Interviewer: How does a small protein grip a site made largely of loops, where exposed hydrophobic side chains lie among backbone polar groups and charges? The target is the tRNA threonylcarbamoyladenosine biosynthesis protein TsaE from an Armatimonadota bacterium, and the binder is an 83-residue minibinder.

Target sequence: MSFSLSTHSAEETRRLGEALAQVLQPGDVIWLRGDLGAGKTTLAQGIASGLGVREPVLSPTFTLIREHRGRLPFFHADAYRLEGAEQAADLGLQEYFARGGVFAIEWGEHIADALPEERLEILLEGGADEHRRITIRAYGERYEQRVQQLEEAIATAGFRDNG

Starting binder: SRKEELEKMFLEMAYEMYEMYKDEYESGKGDKYTADPKEMKDLLEKLESGEIDFDEFKEKLYKIVKNPDEAENIKYVYELLKQ

Modelled complex:
């Protein structure tokens, strides 16, 4: 199950993340997908803000996984420099999934076989301008049952559904 | 202060980027987005010596970084510092 919408600035993308955070639950896994510069970190900043994280949130380029505290633990990972499930296992990735926080991962395709089969995937597509097409896809019963709640939270926040 | 904490965070980020680019250059595992670690080191040394101030450091670092995602991190922290 999926739906799509558009954002027109980094601030709108952050507001989208804030809206999504209102319906996220302990143990949720989110794969942020998109090319370099698509706004994955911007969306992660919005999710963190919506969870009540107060410190600045940056892509964890060197630490690979960074922990934040909000109303739920927020784990933010960047797999850009990882190669496969063995390196993901060396980082203890499975233990993070078990800790009951929200886990957001950038560049998850580099460790796709280490990710849970049930997850949210959020694809950000866009060119050189600030316009982004954002597709939210639910995988598994856990997330599919929430798609309507996600759409309602986004609509309440004022975003238009373009398809 | 808030500004001092943000500047410390920015500087720590810059040292982390330098170490990553250095490792990528030395290992041969870099890609077209790997910035020149020598440029990073020279910039950091100029800041430590006082040859440039922190505002100059921020601007020059932004010009060195090639990876758009890493540039977005720099831009975000820079915007926080302007407030």
């Amino acid at each position: 199950m999926s739906f799509s919408l558009s954002t027109h600035s980094a601030e709108e993308t952050r507001r989208l993340g804030e809206a999504l955070a209102q319906v996220l639950q302990p143990g949720d896994v989110i794969w942020l997908r998109g090319d370099l510069g698509a706004g994955k970190t911007t969306l992660a900043q919005g999710i963190a803000s919506g969870l009540g994280v107060r410190e600045p949130v940056l892509s964890p380029t060197f630490t690979l996984i960074r922990e934040h505290r909000g109303r739920l633990p927020f784990f933010h990972a960047d797999a850009y420099r990882l190669e496969g499930a063995e390196q993901a296992a060396d980082l203890g990735l499975q233990e993070y999934f078990a800790r009951g926080g929200v886990f957001a991962i950038e560049w998850g395709e580099h460790i796709a076989d280490a990710l849970p089969e049930e997850r949210l995937e959020i694809l950000l597509e866009g060119g050189a301008d600030e316009h982004r097409r954002i597709t939210i896809r639910a995988y598994g019963e856990r997330y599919e049952q929430r798609v309507q709640q996600l759409e309602e939270a986004i609509a309440t926040a004022g975003f238009r559904d373009n398809g | 202060s808030r500004k001092e904490e943000l500047e410390k965070m920015f500087l720590e980020m810059a040292y982390e980027m330098y170490e990553m680019y250095k490792d990528e250059y030395e290992s041969g595992k870099g890609d077209k987005y790997t910035a020149d670690p020598k440029e990073m080191k020279d910039l950091l040394e100029k800041l430590e010596s006082g040859e440039i101030d922190f505002d100059e450091f921020k601007e020059k670092l932004y010009k060195i970084v090639k990876n758009p995602d890493e540039a977005e991190n720099i831009k975000y922290v820079y915007e926080l510092l302007k407030q």

Designer: It has to cover the greasy patches while giving buried polar groups a partner. All the structures and binding outcomes here are computed predictions, not measurements. Each mutant is built on and compared with the reference, the best design so far.

Interviewer: What does D42E do? The binder's Asp42, in helix 2, has no consistent contact with the target.

Designer: It is predicted to be harmless, with no real gain, so the reference stays. Glutamate makes no lasting contact either.

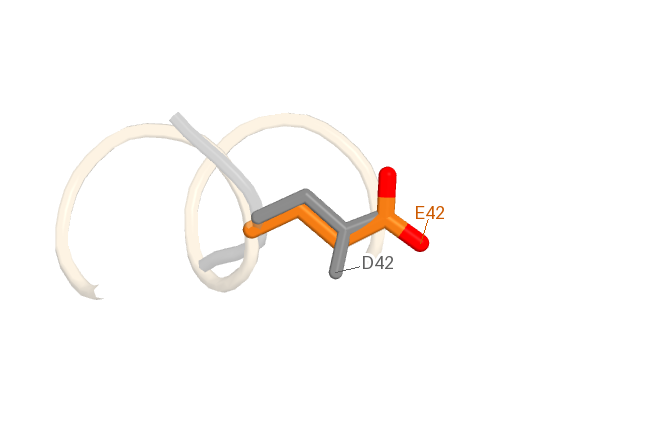
D42E, with no target residue near enough to draw; close-ups show old side chains in gray, new ones in orange and target residues in blue. Here and below, any dashes link polar atoms that lie close in one sampled model; the discussion ignores those that don't recur across predictions.

Interviewer: And E70R/N73D/V77M, in helix 4? Glu70 forms a salt bridge with target Arg81. Asn73 and Val77 lie against target Leu58, and Asn73 also meets Ser59, hydrogen-bonding to its backbone.

Designer: This mutant far outperforms the start in silico and becomes the reference. Arg70 trades the salt bridge for a hydrogen bond to Ser59, Asp73 keeps the old contacts and adds hydrogen bonding to Ser59, and Met77 stays on Leu58. Binder Met13 now reaches Leu58, while Met20 leaves target Phe62. Better polar pairing around Ser59 may explain the gain, but no single substitution can claim it.

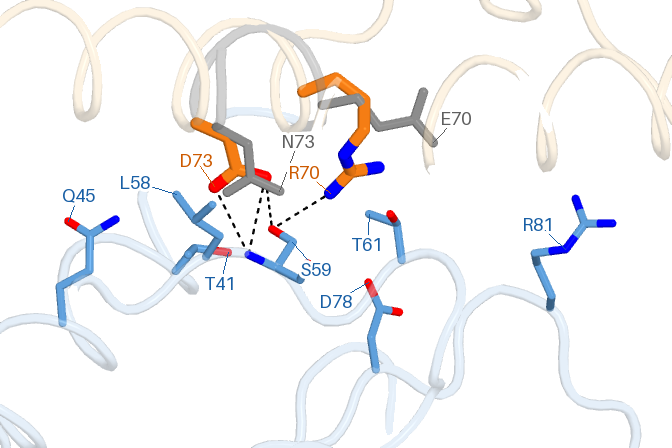
N73D and E70R beside target Leu58, Ser59, Thr61 and Arg81.

Interviewer: What about M20S/Y76R/E79M? Met20, in helix 1, contacts target Thr61 and Arg81. In helix 4, Tyr76 rests on target Arg14, Gln45, Pro56 and Leu58, and Glu79 lies near the like-charged target Glu11.

Designer: It ranks far worse, with no reliable binding arrangement. Serine gives up nonpolar bulk, and arginine replaces a well-packed ring with a positive charge near Arg14. Either could be responsible.

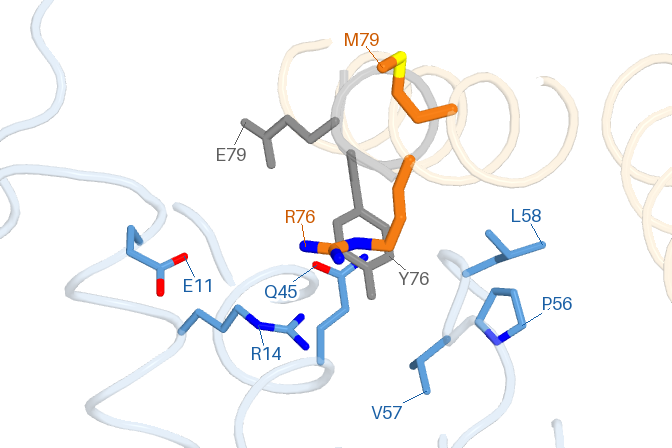
Y76R and E79M near target Glu11, Arg14, Gln45, Pro56 and Leu58.

Interviewer: D69H? Asp69, in helix 4, touches target Leu36 and hydrogen-bonds to the Gly37 backbone, close to the target's negative Glu106.

Designer: Predicted affinity is much lower, and the modelled binder finds no settled position. Although histidine removes the like charge, its ring may fit poorly against this loop.

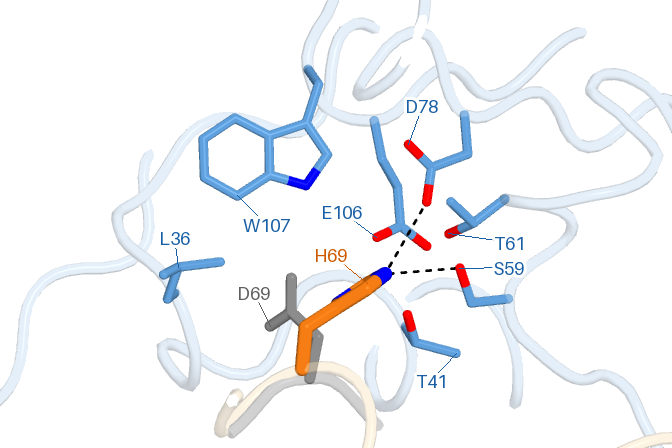
D69H among target residues including Leu36, Glu106 and Trp107.

Interviewer: How does E16L/N67Q/Y76W fare? Glu16, in helix 1, lies against target Phe62, loop residue Asn67 grazes target Leu36, and Tyr76 sits in its patch around Pro56.

Designer: It underperforms badly in silico, and its placement is uncertain. Tryptophan may be the wrong shape for tyrosine's site, though the other substitutions could contribute.

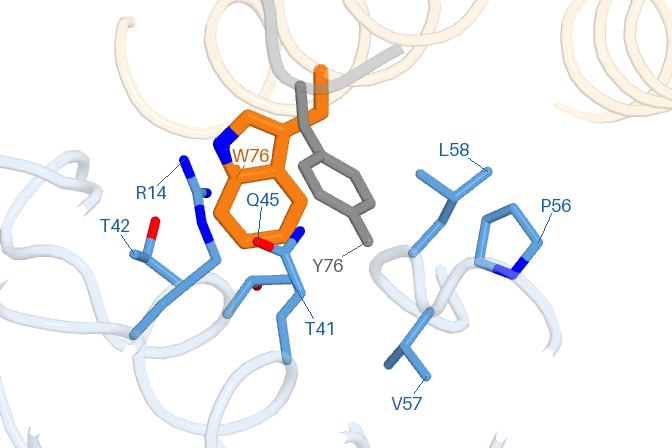
Y76W laid onto the earlier design's pose, near target Arg14, Gln45, Pro56 and Leu58.

Interviewer: E72Q changes a helix 4 glutamate that sits against target Gly37.

Designer: That is predicted to be helpful, and the mutant becomes the reference. Gln72 keeps the contact and adds a hydrogen bond to the Gly37 backbone. A neutral amide can donate as well as accept, which probably suits this loop.

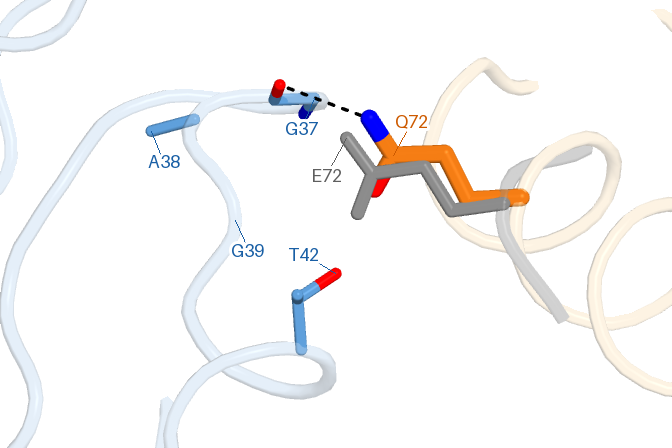
E72Q beside target Gly37, Ala38, Gly39 and Thr42.

Interviewer: Take E16D/M20W/K29Y. In this reference, Glu16 touches target Phe62 and pairs with Arg66, Met20 contacts Thr61 and Arg81, and loop residue Lys29 forms a salt bridge with target Glu83.

Designer: The combination is expected to hurt greatly, and no dependable complex emerges. It shortens one salt-bridge partner, removes another and adds bulk at the interface, so the cause is unresolved.

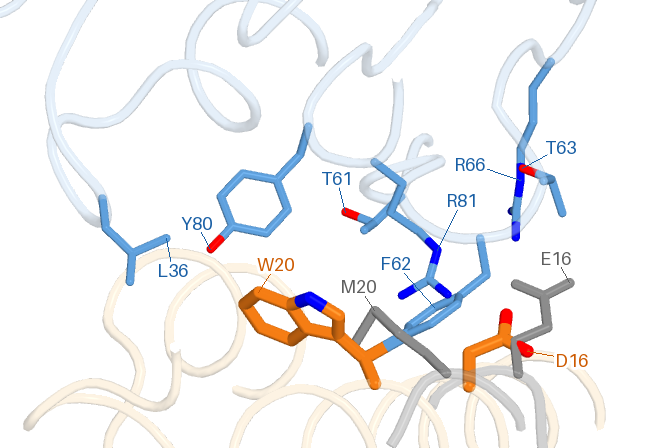
M20W and E16D near target Thr61, Phe62, Arg66 and Arg81.

Interviewer: And Q72Y, replacing the glutamine bonded to target Gly37?

Designer: It ranks far worse, without a trustworthy pose. A rigid ring probably cannot nestle against that backbone as a slender side chain does.

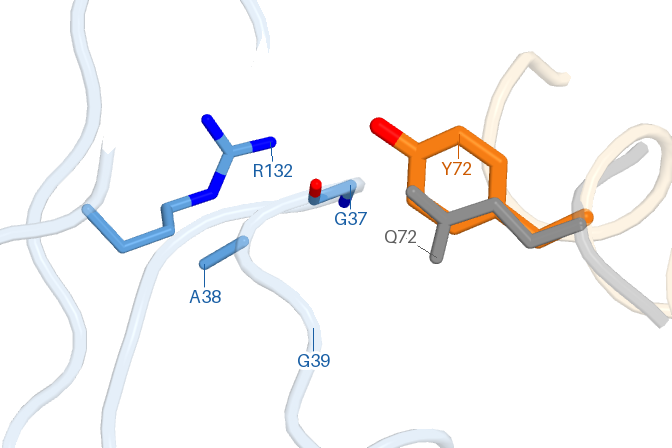
Q72Y laid onto the earlier design's pose, near target Gly37, Ala38, Gly39 and Arg132.

Interviewer: What happens with K29A, at the lysine paired with target Glu83?

Designer: Predicted affinity is lower, so the lysine stays. Alanine makes no persistent contact, which suggests the salt bridge contributes.

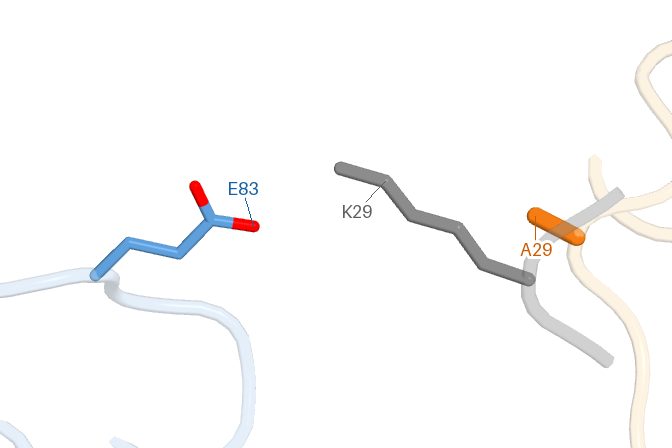
K29A opposite target Glu83.

Interviewer: What of E16D/M20K/D69G? Glu16 meets target Phe62 and Arg66, Met20 meets Thr61 and Arg81, and Asp69 meets Leu36 and Gly37.

Designer: It is predicted to be very harmful, and the binder adopts a different pose. Asp16 touches Thr61 near the like-charged target Asp78. Lys20 pairs with Asp78 and contacts target Leu36 and Tyr80, while the Gly69 backbone bonds to target Asp129 and Arg132. These new contacts apparently cannot replace the original fit.

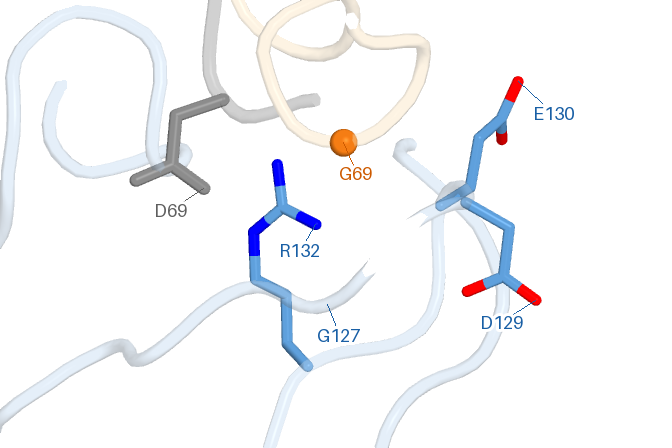
D69G, with the old binder laid onto the new pose, near target Gly127, Asp129, Glu130 and Arg132.

Interviewer: M9F/E16D/M77W? Met9, in helix 1, touches target Pro56, Glu16 touches Phe62 and Arg66, and Met77 covers Pro56 and Leu58.

Designer: It falls far below the reference in predicted affinity. Phe9 adds target Glu55 to its contacts, but Asp16 keeps only Arg66, Trp77 keeps only Leu58, and binder Tyr76 loses Leu58. The larger rings may disturb the shared packing.

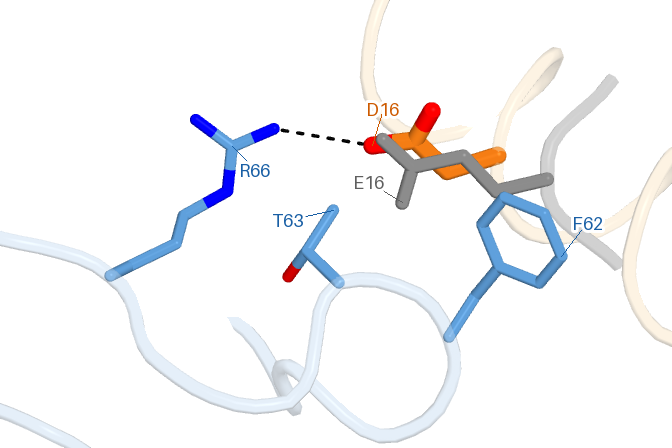
E16D near target Phe62, Thr63 and Arg66.

Interviewer: Consider R70E/Q72D/E79D. Arg70 here hydrogen-bonds to target Ser59 and Thr61, Gln72 bonds to Gly37, and Glu79 brushes Arg14.

Designer: This ranks much worse. Glu70 only skims Arg81, Asp72 hardly reaches Gly37, and Asp79 has no stable contact. Binder Asp69 gains a salt bridge to target Lys40, but binder Glu19 loses Phe62 and Asp23 loses Arg81. The missing hydrogen bonds plausibly account for part of the drop.

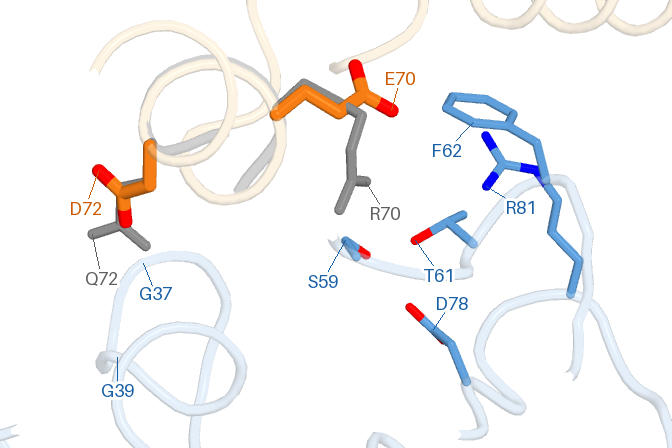
R70E and Q72D near target Gly37, Ser59, Thr61 and Arg81.

Interviewer: And E19M/M20L/D31T? In helix 1, Glu19 lies on target Phe62, and Met20 on Thr61 and Arg81. Loop residue Asp31 lightly touches target Tyr80.

Designer: It outperforms the reference in silico and replaces it. Met19 stays on Phe62, Leu20 adds Phe62 to the old contacts, and Thr31 remains marginal. Binder Glu16 leaves Phe62. Nonpolar neighbours likely suit that ring better than carboxylates, though the substitutions are not separated.

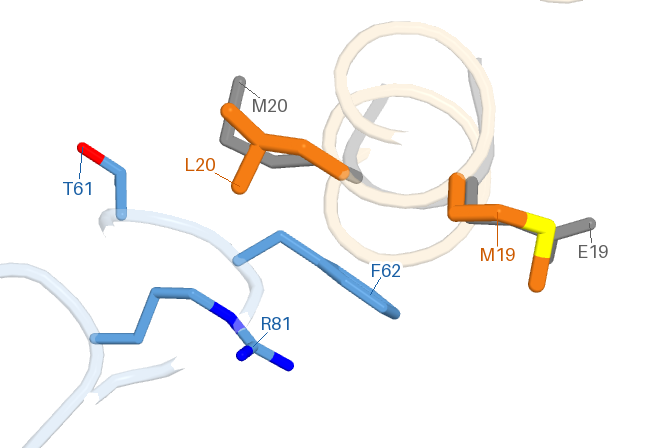
M20L and E19M beside target Thr61, Phe62 and Arg81.

Interviewer: What does D69S do to the aspartate on target Leu36 and Gly37?

Designer: It is expected to hurt severely. Ser69 keeps the Gly37 hydrogen bond but loses Leu36, while binder Pro68 gains contact with Gly37. Together with histidine and glycine, this suggests the position needs aspartate's particular size and chemistry, beyond a hydrogen bond alone.

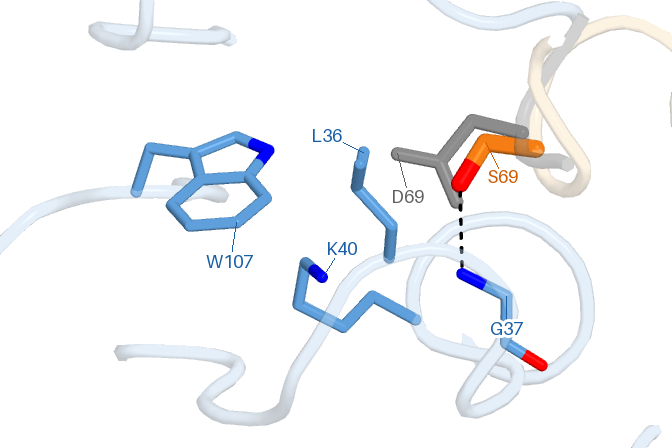
D69S near target Leu36, Gly37, Lys40 and Trp107.

Interviewer: How about P68I/D73H/M77I, in helix 4? Pro68 rests on target Leu36, Asp73 bonds to Ser59 and touches Leu58, and Met77 also touches Leu58.

Designer: It underperforms heavily in silico, with no convincing placement. Histidine may disrupt the Ser59 hydrogen bonds, but either isoleucine could also fit poorly.

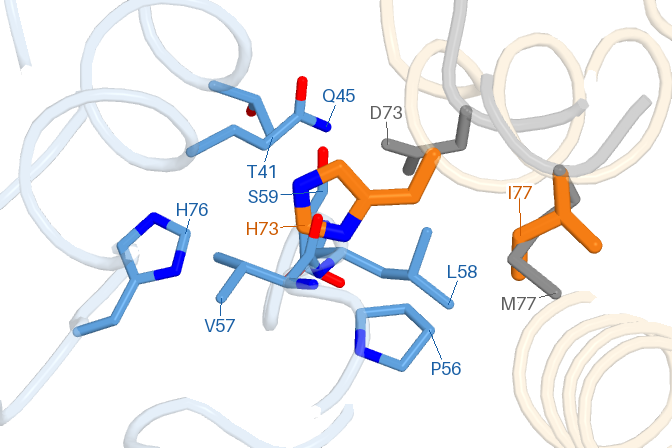
D73H and M77I laid onto the earlier design's pose, near target Pro56, Leu58 and Ser59.

Interviewer: Which design comes out best?

Designer: The one carrying E19M/M20L/D31T/E70R/E72Q/N73D/V77M. It ranks far better than the start, with a confidently predicted interface.

Its sequence: SRKEELEKMFLEMAYEMYMLYKDEYESGKGTKYTADPKEMKDLLEKLESGEIDFDEFKEKLYKIVKNPDRAQDIKYMYELLKQ

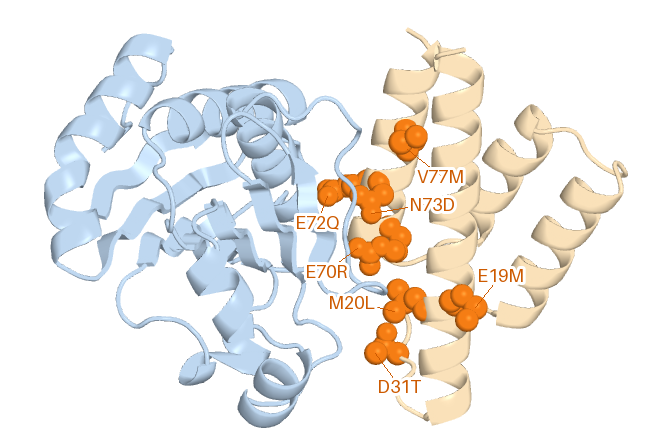
The whole final complex, with the target pale blue, the binder pale orange and side chains that differ from the start as orange spheres.

Interviewer: So what does this target want from a binder?

Designer: The predictions favor compact polar groups in helix 4: Asp69 and Gln72 against the target's Gly37 backbone, with Arg70 and Asp73 bonding to its Ser59. They favor nonpolar cover on target Pro56 and Leu58 from Met9, Met13, Tyr76, Met77 and Leu80, on Phe62 from Met19 and Leu20, and on Leu36 from Tyr33 and Pro68. Binder Glu16 and Asp23 pair with target Arg66 and Arg81, and Lys29 appears worth keeping.

The clearest things to avoid are histidine or serine at binder position 69, tyrosine at 72 and alanine at 29. Tryptophan at 20, 76 or 77 and a shorter acid at 16 also look unfavorable, though that evidence comes only from combined substitutions.